Biochemist: The starting design is a 73-residue minibinder against an antitoxin SocA-like Panacea domain-containing protein from Fusobacterium.

The target sequence is: MSNLDKICSLIFYKDNNISNLVLQKLLYFIQAYSLVKYGKEAFTEEIEAWMYGPVVPEAYYNVKNNNNFYKNNDYQMLDEKTSGIVEEVVDVFGKINPFVLVDLTHSYSPWKNAWENIGWNAIIDTKDIAEYHRERGNENNGSIF

The binder starts as: MSELEKEVKDELEKFAKEGKKKFRKKFDKAKKKNGGDEDSDEAKAVQKAYIAFMEAMIDLQEKALKLVRKAEQ

Backbone model:
């Protein structure tokens, strides 16, 4: 059972009706937050650049193929540090409208550079995510988003 | 990415941007009609419609990309 499975399980526990596309934005924020705060990935699965922003394809297709795939108790096995990140990200971003979420993730260079310079489904390097959001926090009064 | 893939990507991106603009306009109108409330039934329905539009565009892109790549083999 991957950390991605446990993270998605917690997101759906907190918001049972979250859309697949909002899920993908929350996963990007969770990964970025973990990389900046703890210097480590929250999950190891790849993040790709898609037309509406960053996506974790494994989670995207799991939900697309079965809306209930993550509606389970797997979140109970998630470590406390990662759980805290997930809960904060869901609380802050889980109700933000999709127009804003798309605009936000499109404005970040990790997605923009991969999408514009490499193309469809380009892998977004977690090193780029960490560097960009750390620098954004330095320039934006501690707000990495 | 091949030139044909880039052309198809650019066309789909144009369509996606136009759709976003139109749905955002409807969303803003729904909010204004309902006192700025993003959580009103009307504003929520526009958000859900935009999410459905985005999902359909992703499906369309996947099909278009497969066809372009097969044609270039």
């Amino acid at each position: 059972m991957s950390n991605l499975d446990k993270i998605c399980s917690l997101i759906f526990y907190k918001d049972n009706n979250i859309s697949n596309l909002v899920l993908q934005k929350l996963l990007y924020f969770i990964q970025a937050y973990s990389l900046v705060k703890y210097g480590k990935e929250a999950f190891t699965e790849e993040i790709e650049a898609w037309m509406y922003g960053p996506v974790v394809p494994e989670a995207y297709y799991n939900v697309k193929n079965n809306n209930n795939f993550y509606k389970n108790n797997d979140y109970q096995m998630l470590d406390e540090k990662t759980s805290g990140i997930v809960e904060e990200v869901v609380d802050v971003f889980g109700k933000i409208n999709p127009f804003v979420l798309v605009d936000l993730t499109h404005s970040y260079s990790p997605w923009k550079n991969a999408w514009e310079n490499i193309g469809w489904n380009a892998i977004i390097d977690t090193k780029d995510i960490a560097e960009y959001h750390r620098e954004r926090g330095n320039e934006n009064n501690g707000s990495i988003f | 990415m091949s030139e044909l893939e880039k052309e198809v990507k650019d066309e789909l991106e144009k369509f996606a941007k136009e759709g976003k603009k139109k749905f955002r306009k409807k969303f803003d109108k729904a909010k204004k009609k309902n006192g700025g409330d993003e959580d009103s039934d009307e504003a929520k329905a526009v958000q859900k419609a935009y999410i459905a539009f985005m999902e359909a565009m992703i499906d369309l892109q996947e099909k278009a990309l497969k066809l372009v790549r097969k044609a270039e083999q």

How does it sit?

Structural biologist: All the structures and outcomes here come from computation, with no affinity measured. The binder lays two helices across the target. At one end, its Phe23, Phe27 and Tyr50 gather around the target's Asn97, Pro98 and Phe99. In the middle, its Met54, Met57 and Ile58 meet the target's Tyr52, and at the other end its Lys9, Gln61 and Leu65 touch the target's Trp120. Salt bridges join binder Lys20 and Arg24 to target Asp103, and binder Asp59 to target Lys64.

Biochemist: The first round edits the binder with Asp39Gln and Gln47Ala. Asp39, in a loop, has no stable partner, while Gln47, on the second helix, rests on target Asn97 and Pro98. Is the pair favourable or unfavourable for binding?

Structural biologist: Favourable, by prediction, and this becomes the working design. Gln39 hydrogen-bonds to the backbone of target Lys95, Ala47 keeps the Pro98 contact, and binder Met54 picks up target Val102. Glutamine's longer reach may help anchor the loop, though either edit could be responsible.

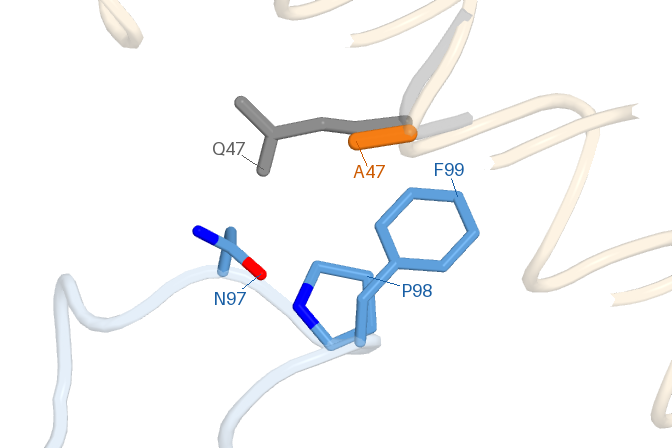
Gln47Ala is shown by target Asn97, Pro98 and Phe99, with the old side chain gray, the new one orange and target residues blue. Dashes in these pictures mark polar contacts in a single prediction; only those that persist from model to model count as bonds in the text.

Biochemist: Next come Glu13Ile, Arg24Lys and Met54Ala. On the target, Glu13 touches and hydrogen-bonds to Trp115, Arg24 meets Phe99 and Asp103, and Met54 contacts Leu21, Tyr52 and Val102. Is this variant a stronger binder?

Structural biologist: Yes, it's predicted to be stronger, so all three join the working design. Ile13 lies against target Trp120, Lys24 keeps Phe99 without the salt bridge, and Ala54 retains only Tyr52. A nonpolar side chain on the tryptophan ring, or less bulk at 54, may improve the fit, but their effects aren't separated.

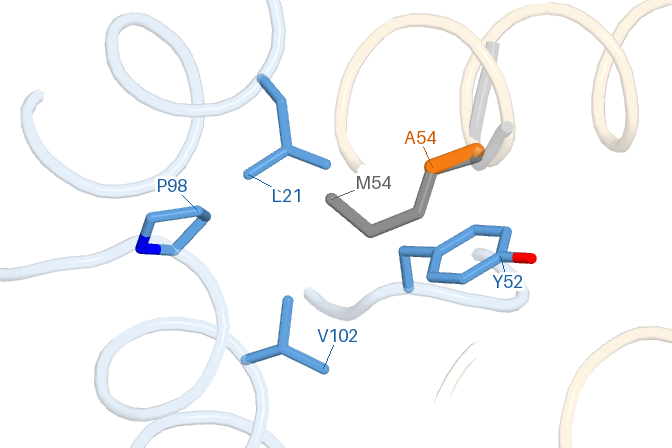
Met54Ala is shown with target Leu21, Tyr52, Pro98 and Val102.

Biochemist: Binder Glu38 hydrogen-bonds to target Asn97, Gln39 holds the Lys95 backbone, and Ala47 touches Pro98. What's the verdict on Glu38Asn, Gln39Glu and Ala47Glu?

Structural biologist: Unfavourable, with weaker predicted binding, so the working design stands. Glu47 still touches Pro98, but both loop residues let go of the target. Losing their hydrogen bonds is the likely cost: asparagine is shorter than glutamate, and glutamate lacks glutamine's donor group.

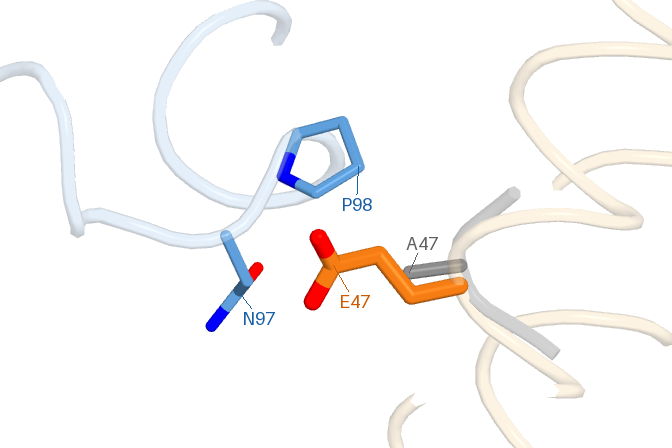
Ala47Glu appears beside target Asn97 and Pro98.

Biochemist: Binder Glu18 makes no lasting contact, and Lys20 pairs with target Asp103. Are Glu18Lys and Lys20His bad news for binding?

Structural biologist: No, neither good nor bad in the model, and they aren't kept. Lys18 stays free, while His20 hydrogen-bonds to Asp103, perhaps making up for the salt bridge.

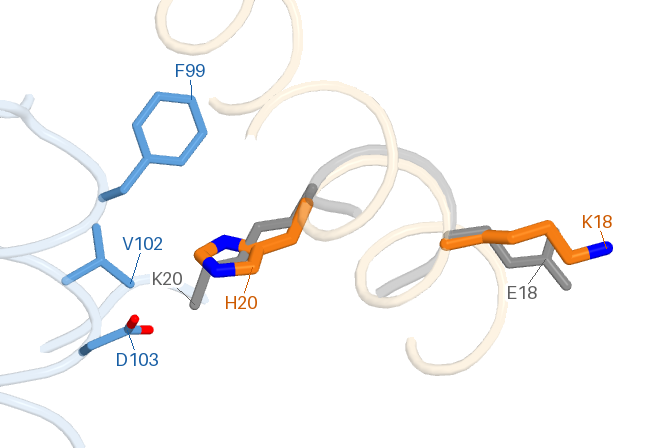
Lys20His and Glu18Lys are drawn with target Phe99, Val102 and Asp103.

Biochemist: Now Lys9Ala and Ile58Trp. Lys9 leans on target Trp120, and Ile58 sits among target Trp50, Tyr52 and Tyr60. Favourable or unfavourable?

Structural biologist: Strongly unfavourable in the prediction, so both are dropped. Trp58 additionally reaches target Leu21, Gln24, Met51 and Val55, yet binder positions 9, 12 and 13 all lose Trp120. The large ring may shift the helices, or trimming Lys9 may loosen that end. Touching more residues needn't mean a better fit.

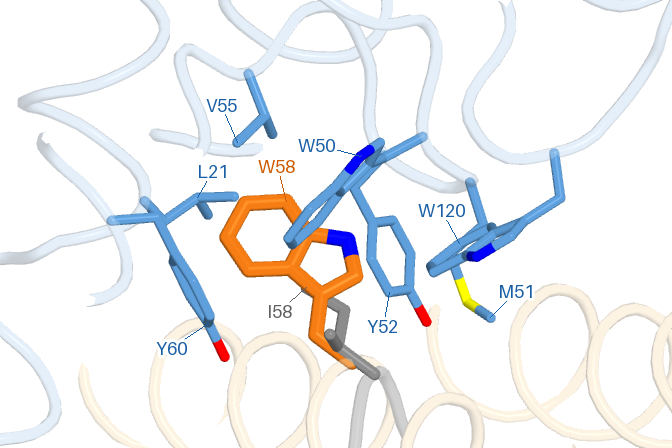
Ile58Trp is shown among target residues including Trp50, Met51, Tyr52 and Tyr60.

Biochemist: Take Lys20His, Lys24Glu and Lys48Asn. Lys20 bridges to target Asp103, Lys24 lies on target Phe99, and Lys48 has no regular partner. Does this variant bind more strongly?

Structural biologist: No, it's expected to bind about as well, and the working design stays. His20 touches Phe99 and hydrogen-bonds to Asp103, while Asn48 remains free. Glu24 keeps Phe99 but brings its negative charge near Asp103, which seems tolerated in this combination.

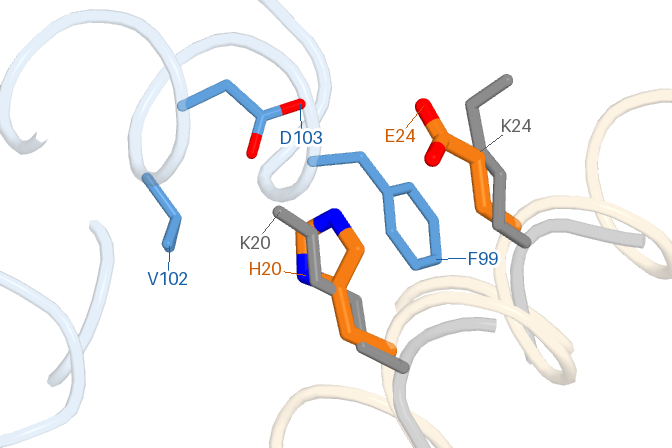
Lys20His and Lys24Glu appear with target Phe99, Val102 and Asp103.

Biochemist: What's the verdict on Lys9Arg, Ala16Val and Tyr50Asp? On the target, Lys9 touches Trp120, Ala16 grazes Met51 and Tyr52, and Tyr50 spans Tyr52, Pro98 and Phe99.

Structural biologist: Unfavourable, with far weaker predicted binding, and none is kept. The binder can't be placed reliably, so there are no new contacts to describe. Putting a short, charged side chain where Tyr50 lay among rings is a plausible cause, though the other edits may contribute.

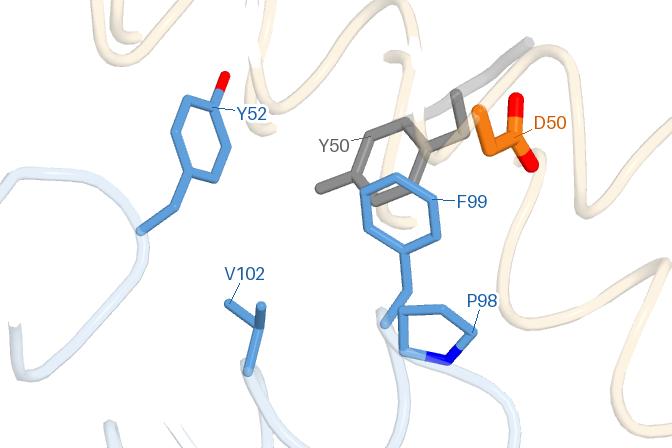
Tyr50Asp is drawn with target Tyr52, Pro98, Phe99 and Val102.

Biochemist: Lys6 and Asp10, on the binder's first helix, have no persistent contact with the target. Are Lys6Arg and Asp10Asn bad news?

Structural biologist: No, the prediction is neither good nor bad, so we leave them out. Neither new residue engages the target, which probably explains the indifference.

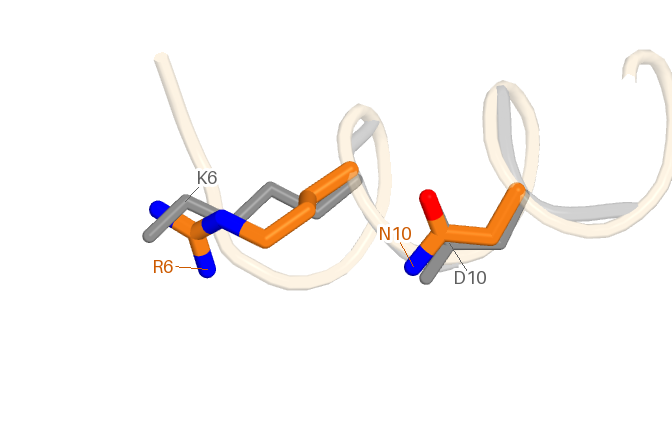
Lys6Arg and Asp10Asn are shown with no target residue near enough to draw.

Biochemist: This round has Phe27Tyr, Ile58Tyr and Glu62Val. On the target, Phe27 covers Asn97 and Phe99, Ile58 meets Trp50, Tyr52 and Tyr60, and Glu62 hydrogen-bonds to Tyr61. Is the set favourable or unfavourable?

Structural biologist: Unfavourable as modelled, and it's set aside. Tyr27 keeps the same partners and Tyr58 adds target Met51 and Val55, but Val62 only brushes Tyr61, and binder Gln39 loses its backbone bond. The missing hydrogen bonds or the extra bulk at 58 could account for it.

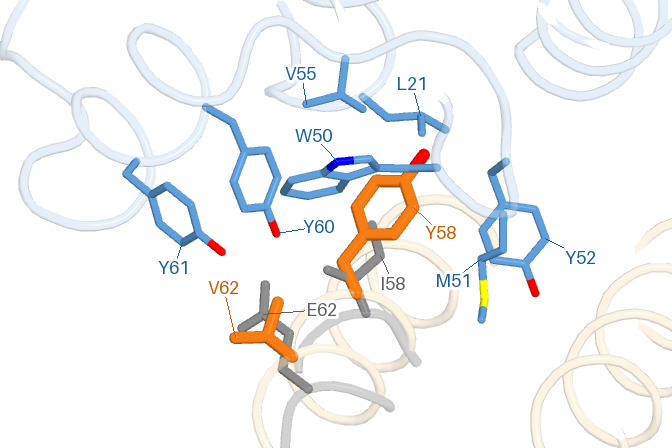
Ile58Tyr and Glu62Val appear among target residues including Trp50, Tyr52, Tyr60 and Tyr61.

Biochemist: Lys20Phe and Phe23His replace the lysine paired with target Asp103 and a ring resting on target Phe99. Is that a stronger binder?

Structural biologist: No, computed binding is about the same, and neither is adopted. Phe20 lies against target Phe99, Val102 and Asp103, and His23 keeps Phe99. The salt bridge looks dispensable, at least when new packing replaces it.

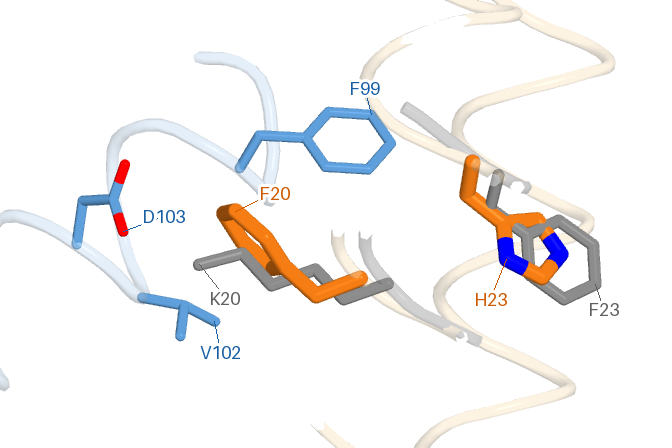
Lys20Phe and Phe23His are shown by target Phe99, Val102 and Asp103.

Biochemist: Then Ala16Leu, Tyr50Phe and Ile58Leu. Ala16 skims target Met51 and Tyr52, Tyr50 links Tyr52 with target Pro98 and Phe99, and Ile58 sits among its aromatic partners. What's the verdict?

Structural biologist: Very unfavourable, with much weaker binding predicted, so nothing carries forward. Leu16 presses on Met51 and Tyr52, with a backbone hydrogen bond to the latter, and Phe50 keeps the tyrosine's partners. However, Leu58 loses Tyr52, and binder Met57 loses both Met51 and Tyr52. Added bulk at 16 or altered branching at 58 may disturb the central packing, and the missing hydroxyl at 50 could matter too.

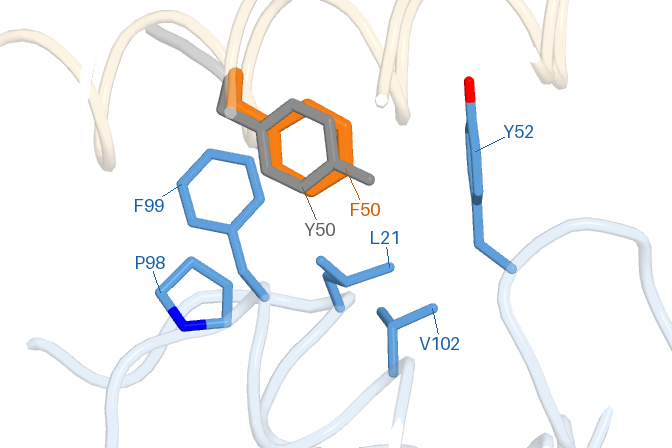
Tyr50Phe is drawn with target Leu21, Tyr52, Pro98, Phe99 and Val102.

Biochemist: Binder Phe53 only just reaches target Tyr52, while Ala54 sits against it. Are Phe53Arg and Ala54Glu bad news?

Structural biologist: Yes, bad news for predicted binding, and both are discarded. Arg53 finds no stable partner. Glu54 still meets Tyr52, but binder Tyr50 loses that ring and Met57 loses target Met51. Charged groups may suit this largely nonpolar centre poorly.

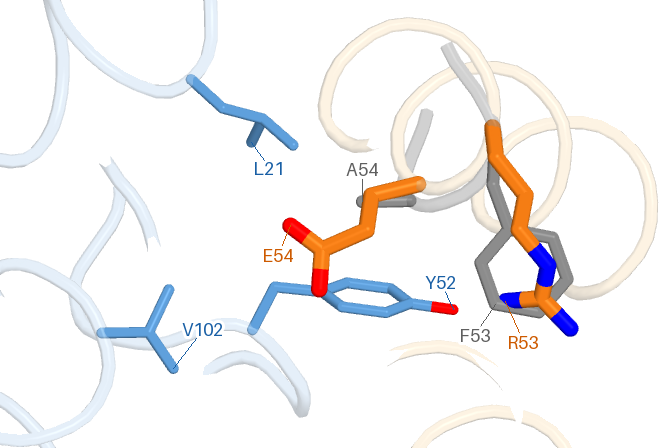
Ala54Glu and Phe53Arg appear beside target Leu21, Tyr52 and Val102.

Biochemist: Binder Lys9 touches target Trp120, and Lys24 touches target Phe99. Tell me whether Lys9Ile with Lys24Arg is favourable or unfavourable.

Structural biologist: Unfavourable in the model, so both lysines stay. Arg24 keeps Phe99 and regains the salt bridge to target Asp103. Ile9 still touches Trp120, but binder Leu12 and Gln61 lose it while Met1 gains it. That rearrangement may outweigh the bridge, or arginine may simply suit position 24 less well.

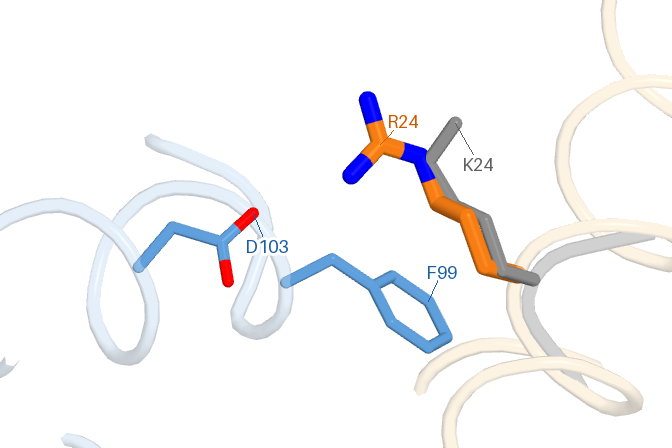
Lys24Arg is shown with target Phe99 and Asp103.

Biochemist: Glu38His and Glu62Val replace the glutamates that hydrogen-bond to target Asn97 and Tyr61, respectively. Is this variant stronger?

Structural biologist: No, it's predicted to be a weaker binder and isn't kept. His38 bonds to the backbone of target Lys95 instead, and Val62 hardly reaches Tyr61. Both rounds containing Val62 fall back, suggesting that the bond to Tyr61 is useful, although neither isolates it.

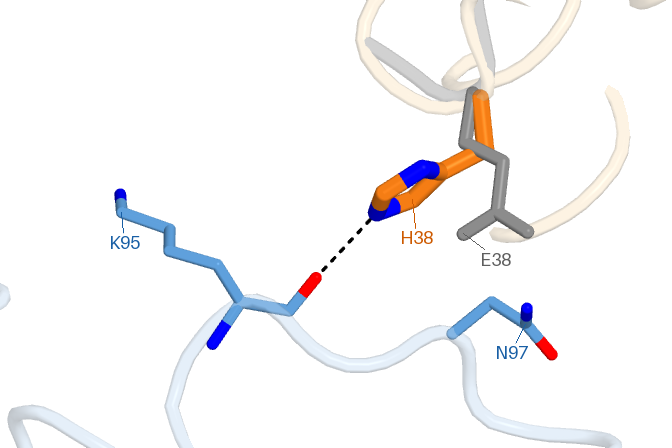
Glu38His is drawn beside target Lys95 and Asn97.

Biochemist: Binder Ala54 rests on target Tyr52, and Gln61 on target Met51 and Trp120. What's the verdict on Ala54Tyr with Gln61Glu?

Structural biologist: Unfavourable, with a large fall in computed binding, so the working design holds. Tyr54 touches target Leu21 and Tyr52, and Glu61 keeps the same neighbours, but binder Leu12, Gln39 and Tyr50 lose their respective contacts with Trp120, Lys95 and Tyr52. A bulky residue at 54 may wedge the surfaces apart, and a charge at 61 may be costly beside nonpolar groups.

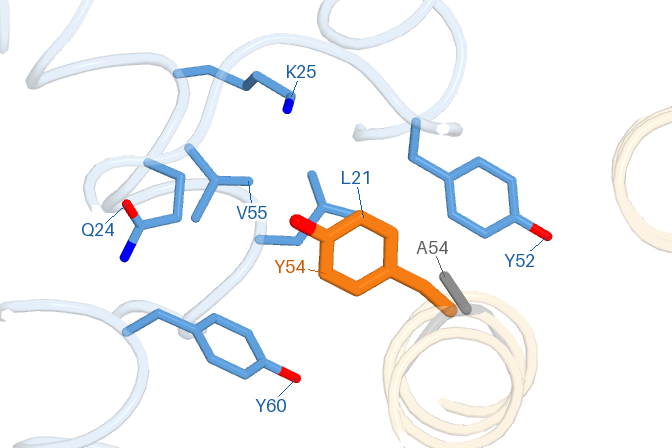
Ala54Tyr appears among target residues including Leu21, Tyr52 and Tyr60.

Biochemist: Consider Phe27Leu, Glu38Phe and Tyr50Met. On the target, Phe27 contacts Asn97 and Phe99, Glu38 bonds to Asn97, and Tyr50 meets Tyr52, Pro98 and Phe99. Is this bad news?

Structural biologist: Yes, very bad news by prediction, and all are dropped. No trustworthy bound arrangement emerges, so new contacts can't explain it. Removing two rings and a hydrogen bond from one patch probably takes away too much support.

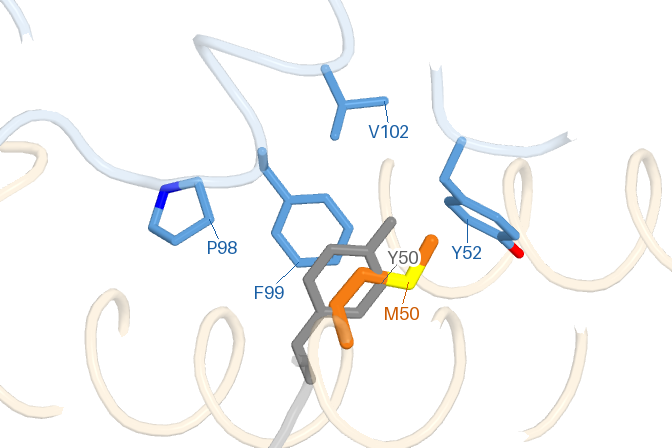
Tyr50Met is shown with target Tyr52, Pro98, Phe99 and Val102.

Biochemist: Lys9Tyr, Lys20Arg and Lys24Pro change the lysines that meet target Trp120, Asp103 and Phe99, respectively. Favourable or unfavourable?

Structural biologist: Heavily unfavourable as modelled, so the lysines remain. Tyr9 touches target Trp115 and Trp120, while binder Leu12 and Ile13 lose Trp120. Arg20 leaves Asp103 for target Tyr52, His106 and the Met51 backbone. Pro24 still touches Phe99, but proline lacks the backbone hydrogen-bond donor a helix needs. It may distort the first helix, although the other edits could also shift it.

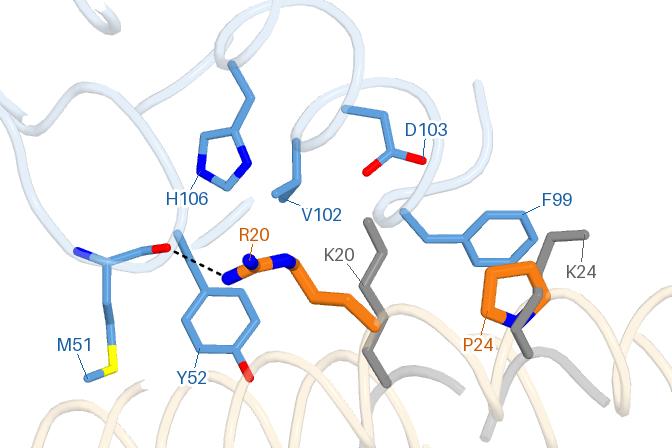
Lys20Arg and Lys24Pro are drawn with target residues including Met51, Tyr52, Phe99, Asp103 and His106.

Biochemist: Binder Phe23 lies on target Phe99, and Glu55 lightly brushes target Asn20, Leu21 and Tyr60. Do Phe23Met and Glu55Asp make a stronger binder?

Structural biologist: No, it's expected to bind about as well, and they aren't retained. Met23 keeps Phe99, and Asp55 just grazes Tyr60. Methionine apparently supplies enough nonpolar surface, and position 55 was already marginal.

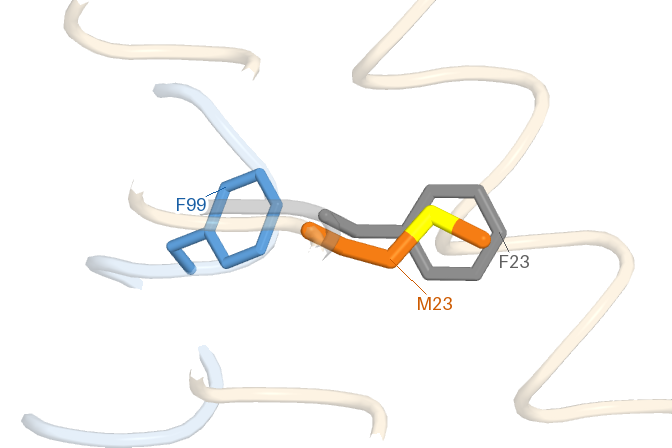
Phe23Met appears beside target Phe99.

Biochemist: Which design comes out best overall?

Structural biologist: The working design from the second round, carrying Glu13Ile, Arg24Lys, Asp39Gln, Gln47Ala and Met54Ala. It's predicted to bind better than the start, and its interface is modelled with confidence.

Its sequence is: MSELEKEVKDELIKFAKEGKKKFKKKFDKAKKKNGGDEQSDEAKAVAKAYIAFAEAMIDLQEKALKLVRKAEQ

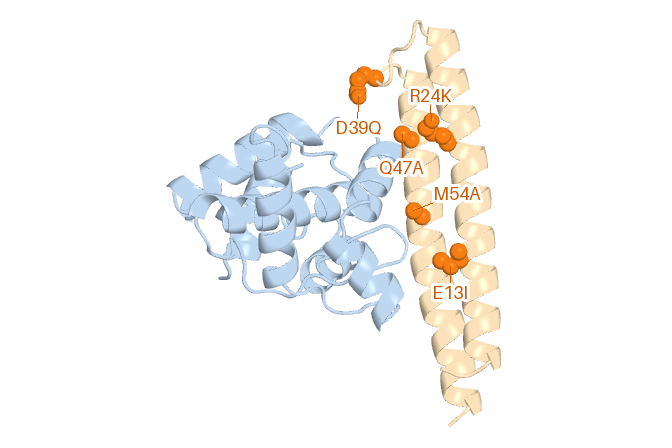
The whole final complex is shown with the target pale blue, the binder pale orange and the side chains that differ from the start as orange spheres.

Biochemist: So what does this target want from a binder?

Structural biologist: The edits come in groups, so single-position preferences are inferences. In the centre, the predictions favour compact nonpolar packing: binder Ala54, Met57 and Ile58 on target Tyr52, with Ile58 also meeting Trp50 and Tyr60. They favour aromatic Phe27 and Tyr50 around target Phe99, a small Ala47 on Pro98, and Lys9, Leu12, Ile13, Gln61 and Leu65 together around target Trp120. They also favour polar side chains long enough to hydrogen-bond: binder Glu38, Gln39 and Glu62 to target Asn97, the Lys95 backbone and Tyr61.

Binder positions 20 and 23 accept alternatives that keep contact, and edits away from the interface show little effect. The predictions argue against large rings at 54 or 58, new charges at 50, 53, 54 or 61, losing the ring at 50, and proline within the first helix. They favour preserving the fit along the whole interface over adding contacts at one spot.